# Designing a minibinder against a bacterial plasmid stabilization protein

The target is a bacterial plasmid stabilization protein.

Target sequence: MRRRIVFSPEAQADLLSLYDYIADQSGEARAIAYVEQIEAYCRGFVTFPKRGTRRDDIRDGLRTVGFKRRLTIAFHVEPDRVVFDRILYGGRDVERAFH

Starting binder sequence: MKKKYQSIAARILLLALRRRLKKSGAGSAETEAILAFAEYIIETGADESSIEDILKAQKKLVKSGNFSPASQKILKDFLDIYFKNFPKNE

Predicted starting complex, target first:
Amino acid sequence: MRRRIVFSPEAQADLLSLYDYIADQSGEARAIAYVEQIEAYCRGFVTFPKRGTRRDDIRDGLRTVGFKRRLTIAFHVEPDRVVFDRILYGGRDVERAFH
Amino acid sequence: MKKKYQSIAARILLLALRRRLKKSGAGSAETEAILAFAEYIIETGADESSIEDILKAQKKLVKSGNFSPASQKILKDFLDIYFKNFPKNE
């Protein structure tokens, strides 16, 4: 069984904000390379999706995982896809992102 | 005929293009025309071998519309970043 990955509209907005921040600090080439690194990491979820920390206390089925100590990736697993719900910089405010 | 699925990174570049056009004051018709062109390039998987045809089409697009110099530069910058990073063929 192979799942596909999906980025929610909110996760795409998160990625765009991160792109803009890095582009302003270090240039667009570095910004897009970092987004590509995040995408590559997320694509690995098709084989091992049930990772990270369960956060059913925030939303039923929610999981979080850290990426490079700077990002918290919030996601949930459906039968045919992994949905990335948020890409949060700084590794905080997961609860606020879902309230 | 067959489309390649665009990466999220390429999608983010397209979203950034829309935001820059809006920030520059581009009108809706101008913005949508530029975005349709950019989306076509991404969806077809255009590469370096087709760059001259793409630049010619860009020139036609700019000439046929009421595009500001700012919008022209924003589109040019998008194409430069896109072709430097996408598509990758071996």
């Amino acid at each position: 069984m192979r799942r596909r990955i999906v980025f929610s509209p909110e996760a795409q907005a998160d990625l765009l904000s991160l792109y803009d921040y890095i582009a302003d600090q270090s240039g667009e080439a570095r910004a897009i390379a970092y987004v590509e690194q995040i995408e590559a990491y997320c694509r690995g979820f098709v084989t091992f999706p049930k990772r990270g920390t369960r956060r059913d206390d925030i939303r039923d089925g929610l999981r979080t995982v850290g990426f490079k100590r700077r990002l918290t990736i919030a996601f949930h697993v459906e039968p045919d896809r992994v949905v990335f719900d948020r890409i949060l910089y700084g590794g905080r405010d997961v609860e606020r992102a879902f309230h | 005929m067959k489309k390649k699925y665009q990466s999220i990174a390429a999608r983010i570049l397209l979203l950034a293009l829309r935001r820059r056009l809006k920030k520059s004051g581009a009108g809706s018709a101008e913005t949508e025309a530029i975005l349709a062109f950019a989306e076509y390039i991404i969806e077809t998987g255009a590469d370096e071998s087709s760059i001259e045809d793409i630049l010619k089409a860009q020139k036609k697009l700019v000439k046929s519309g009421n595009f500001s110099p700012a919008s022209q530069k924003i589109l040019k910058d998008f194409l430069d970043i896109y072709f430097k990073n996408f598509p990758k063929n071996e």

Every structure and binding outcome here comes from prediction, not measurement.

## 1. Leu13→Phe/Leu15→Glu/Phe86→Trp

Leu13→Phe/Leu15→Glu/Phe86→Trp is predicted to be roughly affinity-neutral against the starting design, our first reference. On binder helix 1, Phe13 lies against target Tyr19 and Ile32 as leucine does, and Glu15 still meets target Leu16. In the binder's terminal loop, Trp86 keeps target Ile32 but gives up Glu36, while binder Arg20 adds packing against target Glu28. Largely preserved contacts may explain the tie, and the reference stays.

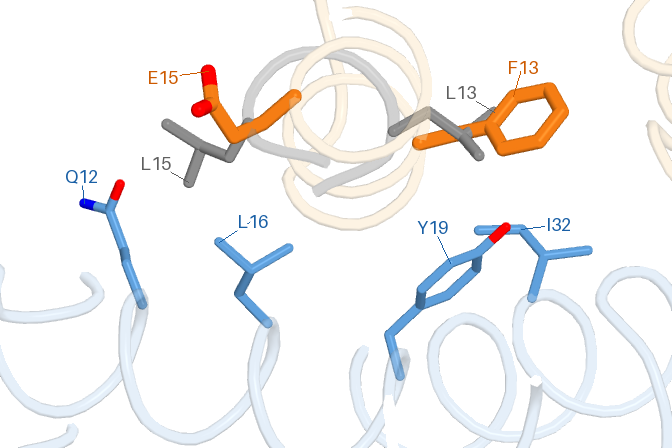
Leu13→Phe/Leu15→Glu, with old side chains in gray, new ones in orange, and target Gln12, Leu16, Tyr19 and Ile32 in blue. These views use one predicted model apiece and draw its polar contacts as dashes; the description keeps to bonds found in a majority of the models.

## 2. Ile8→Val/Ala9→Glu

For Ile8→Val/Ala9→Glu, the predicted binding verdict is strongly unfavorable. In the reference, binder Ile8 nestles against target Phe7, Gln12 and Glu39, and binder Ala9 against target Glu36. Both helix 1 residues hydrogen-bond to Glu39 through their backbones. The variant cannot be placed reliably, so we can only infer the cause: valine shortens a packing side chain, and glutamate brings negative charge close to two target acids.

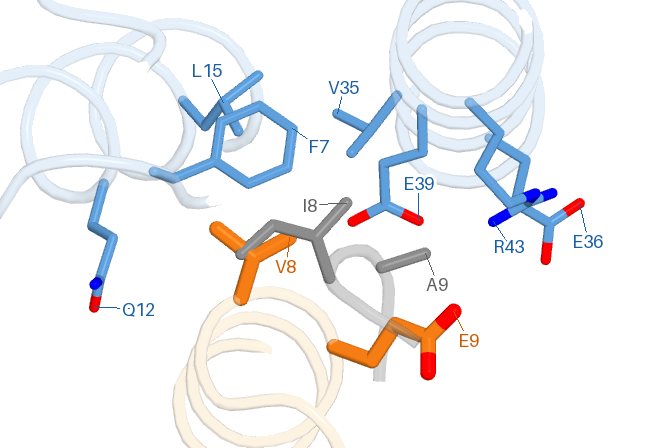
Ile8→Val/Ala9→Glu among target residues including Phe7, Gln12, Glu36 and Glu39.

## 3. Thr31→Val/Asn85→Val

When Thr31→Val/Asn85→Val is modeled, the complex is stabilized. On binder helix 4, Asn85 only grazes target Ile32 and Glu36, whereas Val85 packs against Ile32 and Ala33. Binder position 31, on helix 2, has no lasting target contact in either form. Matching a nonpolar side chain to a nonpolar patch is the likelier explanation, though neither mutation is tested alone.

Elsewhere, binder Ile8 gains target Leu15 and binder Ile12 gains target Ile32, while the binder's Leu13, Arg19 and Ile81 shed some packing. This variant becomes the reference.

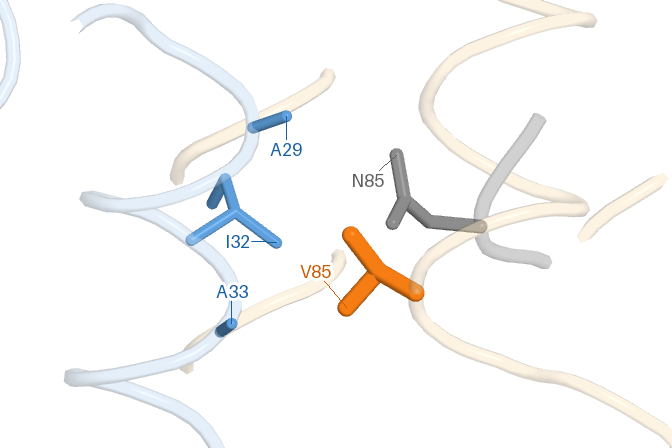
Asn85→Val beside target Ala29, Ile32 and Ala33.

## 4. Ile8→Leu/Ala9→Ile/Leu13→Val

With Ile8→Leu/Ala9→Ile/Leu13→Val, predicted target engagement is reduced relative to the reference. Binder Leu8 retains target Phe7 and Leu15 but loses Gln12 and Glu39. Binder Ile9 packs against target Val35, Glu36 and Glu39, yet both backbone hydrogen bonds to Glu39 disappear. Binder Val13 still reaches target Ile32, while binder Ile12 no longer does. Extra bulk at position 9 may keep the start of helix 1 from seating closely.

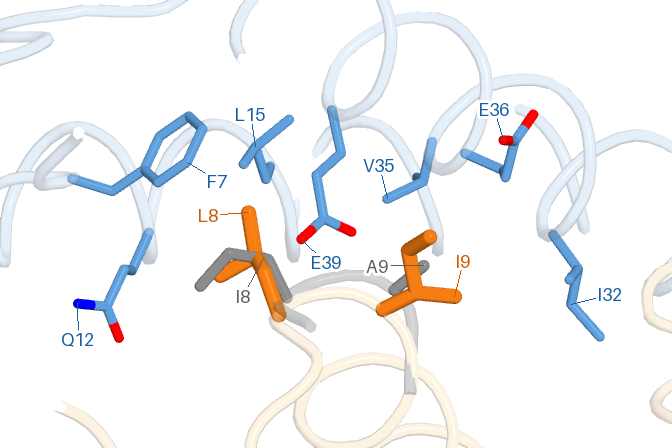
Ile8→Leu/Ala9→Ile with target residues including Phe7, Leu15, Val35 and Glu39.

## 5. Ser7→Asp/Phe86→Ala

The predicted interaction between the target and the Ser7→Asp/Phe86→Ala variant suffers greatly, and no dependable bound arrangement emerges. Binder Ser7, in the loop before helix 1, sits near target Glu39, which could repel an aspartate. Alanine at binder position 86 removes the ring that covers target Ile32 and Glu36. Either change could be responsible.

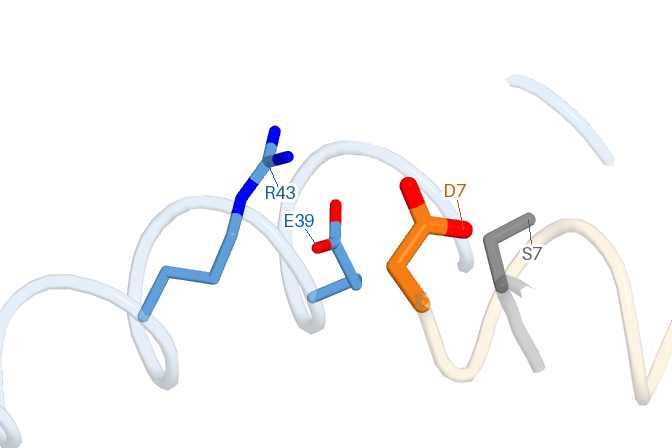
Ser7→Asp near target Glu39 and Arg43.

## 6. Ser7→Lys/Ile8→Lys/Arg19→Asn

Ser7→Lys/Ile8→Lys/Arg19→Asn is predicted to be sharply affinity-reducing, with the binder's placement left uncertain. Lysines might seem suited to target Glu39, but binder position 8 also faces the target's nonpolar Phe7 and Leu15, where burying a charge is probably costly. Further along helix 1, neutral Asn19 cannot replace arginine's salt bridge to target Asp20.

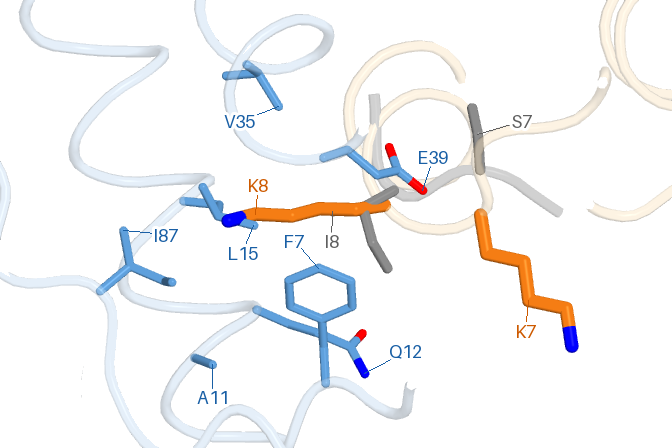
Ser7→Lys/Ile8→Lys laid onto the reference pose, with target residues including Phe7, Gln12, Leu15 and Glu39.

## 7. Ile8→Phe/Arg11→Leu

Looking at Ile8→Phe/Arg11→Leu, we find a very unfavorable computed binding verdict. There is no trustworthy complex to inspect, but the reference suggests two causes. A rigid ring may fit poorly where binder Ile8 meets target Phe7 and Leu15, and a leucine side chain cannot make binder Arg11's hydrogen bond to target Gln12.

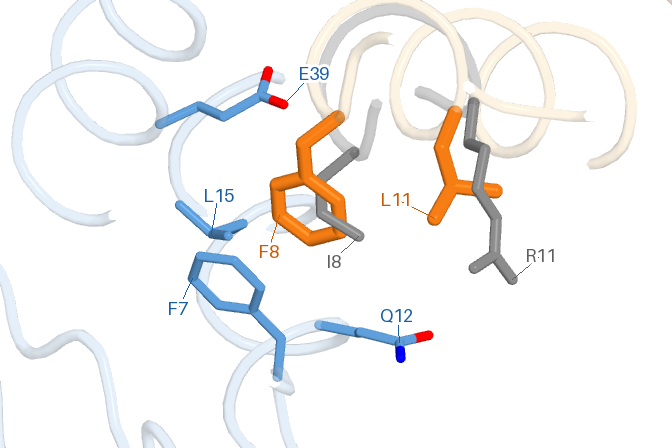
Ile8→Phe/Arg11→Leu with target Phe7, Gln12, Leu15 and Glu39.

## 8. Ser7→Arg/Ile8→Asn/Ala16→Leu

Modeling Ser7→Arg/Ile8→Asn/Ala16→Leu gives a severely destabilized complex with no well-defined geometry. Asparagine puts a polar amide at binder position 8, plausibly a poor partner for target Phe7 and Leu15. The binder also gains bulk at position 7, near target Glu39, and at position 16, against target Tyr19, so the cost cannot be assigned to one mutation.

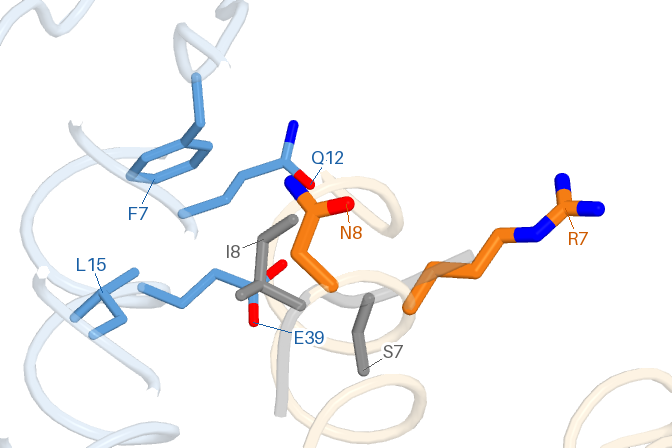
Ser7→Arg/Ile8→Asn laid onto the reference pose, with target Phe7, Gln12, Leu15 and Glu39.

## 9. Ile12→Leu/Leu13→Tyr/Val85→Pro

With Ile12→Leu/Leu13→Tyr/Val85→Pro, computed target engagement falls far below the reference, and the binder finds no convincing position. In the reference, binder Ile12 sits centrally among target Leu15, Leu16, Tyr19 and Ile32, where even altered branching could matter. Binder Tyr13 would bring a hydroxyl toward target Ile32, and Pro85, lacking a backbone amide hydrogen, could distort the end of helix 4.

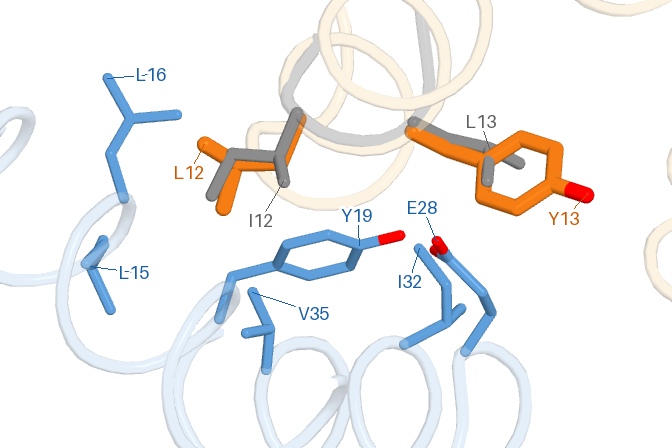
Ile12→Leu/Leu13→Tyr with target residues including Leu15, Leu16, Tyr19 and Ile32.

## 10. Tyr5→Ile/Leu15→Arg/Ala16→Leu

The modeled interaction between the target and the Tyr5→Ile/Leu15→Arg/Ala16→Leu variant is essentially unaffected. Binder loop position 5 makes no consistent contact either way, and binder Arg15 only brushes target Leu16, against which leucine packs. Binder position 16 trades target Tyr19 for Glu28. Binder Ile81 gains target Ile32 as binder Ile12 loses target Leu15. Gains and losses may cancel, and the reference is retained.

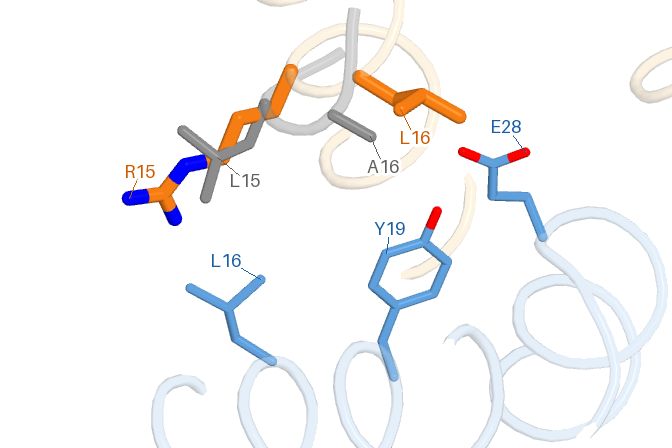
Leu15→Arg/Ala16→Leu beside target Leu16, Tyr19 and Glu28.

## 11. Tyr5→Trp/Ala16→Arg

The prediction marks Tyr5→Trp/Ala16→Arg as affinity-reducing. Binder Trp5 finds no regular partner. Binder Arg16 keeps alanine's contact with target Tyr19, adds Leu16 and forms a salt bridge with Asp20. However, binder Ala9 loses its backbone hydrogen bond to target Glu39, and binder Ile12 and Ile81 lose target Ile32 and Ala29, respectively. An attractive local contact seems to come at the expense of the wider fit.

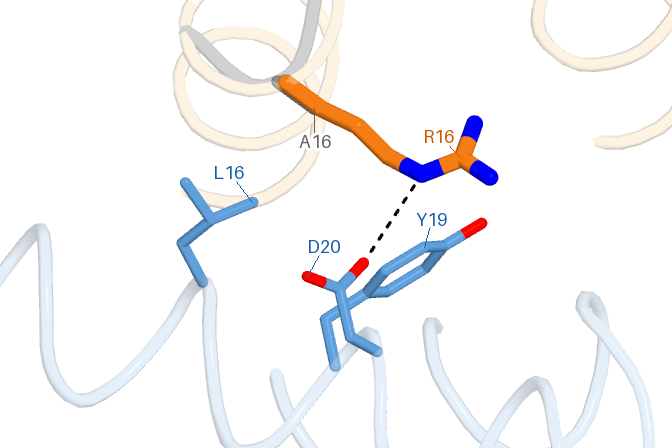
Ala16→Arg, with the old binder laid onto the new pose, beside target Leu16, Tyr19 and Asp20.

## 12. Ser7→Tyr/Ile8→Trp/Arg11→Thr

For Ser7→Tyr/Ile8→Trp/Arg11→Thr, the expected effect on binding is unfavorable. Binder Tyr7 now packs against target Glu39, and binder Trp8 keeps most of isoleucine's partners but loses target Gln12. Binder Thr11 lacks arginine's hydrogen bond to that same glutamine. The binder shifts: Ile12 exchanges target Tyr19 and Ile32 for Gln12, and Ala9 loses target Glu36. This displacement may outweigh fresh packing by binder Leu13 and Arg19.

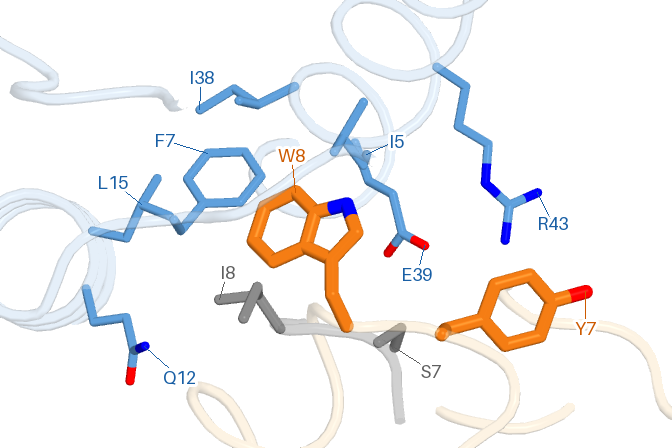
Ser7→Tyr/Ile8→Trp with target residues including Phe7, Gln12, Leu15 and Glu39.

## 13. Ala16→Gly/Arg18→Glu/Ile81→Ala

When Ala16→Gly/Arg18→Glu/Ile81→Ala is modeled, the complex gains stability. Binder Gly16 only skims target Leu16, Tyr19 and Asp20, and binder position 18 stays off the interface. On helix 4, Ala81 meets target Glu28 as well as isoleucine's partner, Ala29. Binder Phe78 and Lys84 pick up target Glu28 and Ala29, respectively, and binder Leu13 regains target Tyr19, although binder Ile12 loses target Ile32.

Smaller side chains may let both helices settle closer, though the charge reversal could also contribute. All three mutations enter the reference.

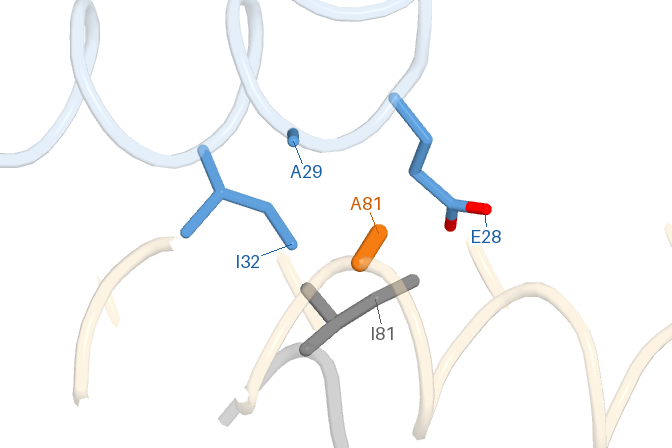
Ile81→Ala beside target Glu28, Ala29 and Ile32.

## 14. Ser7→His/Arg20→His

Ser7→His/Arg20→His greatly reduces predicted target engagement, leaving the bound structure unresolved. In the current reference, binder Ser7 hydrogen-bonds to target Glu39 and binder Arg20 forms a salt bridge with target Glu28. Histidine is bulkier than serine, shorter than arginine and mostly uncharged, so polar links at both ends of helix 1 may be compromised.

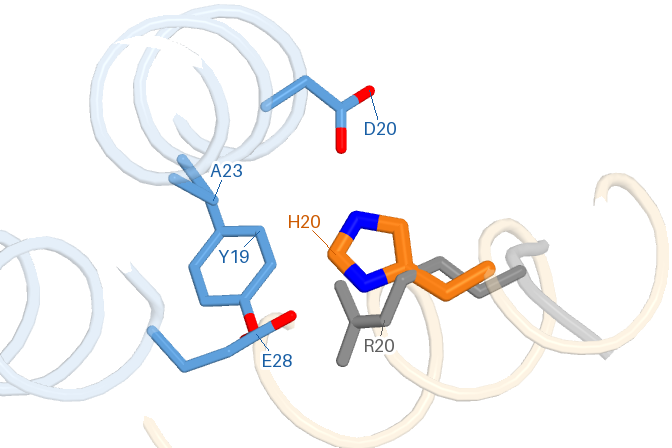
Arg20→His with target Tyr19, Asp20, Ala23 and Glu28.

## 15. Ser7→Ala/Ile8→Leu/Ile12→Val

The computed interaction between the target and the Ser7→Ala/Ile8→Leu/Ile12→Val variant suffers badly. Binder Ala7 loses serine's hydrogen bond to target Glu39, and binder Ala9 loses target Glu36. Yet binder Leu8 and Val12 keep all their predecessors' partners, and Leu8 even adds target Leu15. Valine may fill the central site less snugly, but the contacts do not fully explain so large a drop.

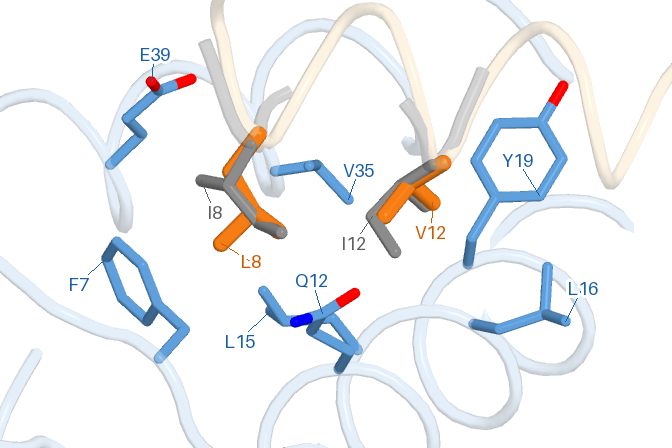
Ile8→Leu/Ile12→Val with target residues including Phe7, Leu15, Leu16, Tyr19 and Val35.

## 16. Tyr5→Lys/Leu13→Phe/Asp77→Gly

Tyr5→Lys/Leu13→Phe/Asp77→Gly is predicted to be affinity-enhancing. Binder Phe13 keeps target Tyr19 and Ile32 and extends to Val35. On binder helix 4, position 77 stays at the fringe of target Glu28, where removing an acid may ease repulsion. The gain comes despite binder Lys5 approaching the like charge of target Arg43 and binder Ala9 losing target Glu36.

Phe13 also appears in the neutral first variant, so any benefit from its ring may depend on its surroundings. All three mutations are carried forward.

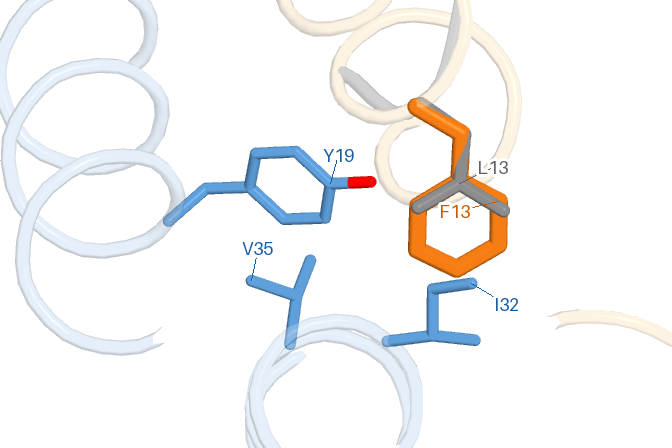
Leu13→Phe beside target Tyr19, Ile32 and Val35.

## The final design and what the target wants

Variant 16 is the best design overall, with predicted binding far better than the start. It carries Tyr5→Lys/Leu13→Phe/Ala16→Gly/Arg18→Glu/Thr31→Val/Asp77→Gly/Ile81→Ala/Asn85→Val.

Final binder sequence: MKKKKQSIAARIFLLGLERRLKKSGAGSAEVEAILAFAEYIIETGADESSIEDILKAQKKLVKSGNFSPASQKILKGFLDAYFKVFPKNE

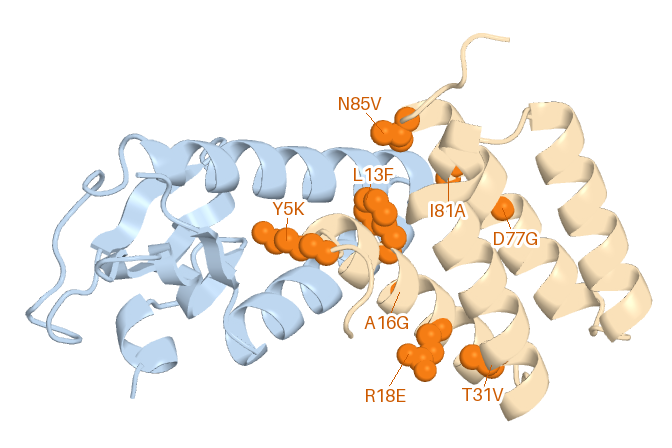
The whole final complex, with the target in pale blue, the binder in pale orange and side chains that differ from the start as orange spheres.

The predictions favor a nonpolar face on binder helix 1: Ile8 against target Phe7, Ile12 among target Leu15, Leu16, Tyr19 and Val35, and phenylalanine or leucine at position 13 over target Tyr19 and Ile32. Binder Phe78, Ala81, Val85 and Phe86 extend the packing along the target helix from Glu28 to Glu36.

Around this core, they favor polar partners: the binder backbone at positions 8 and 9 for target Glu39, binder Arg11 for target Gln12, and binder Arg19 for target Asp20. Binder Ser7 and Arg20 also seem worth keeping, although their bonds are evident only in earlier references. Small side chains suit binder positions 9, 16 and 81, though leucine at 16 is tolerated in one combination.

Because mutations always come in groups, these preferences are inferences. Still, every variant replacing binder Ser7, Ile8 or Ile12 is predicted to bind less well, even when the changes are conservative. The predictions also argue against acids near target Glu36 and Glu39, and against bulk that gains a local contact while unseating helix 1.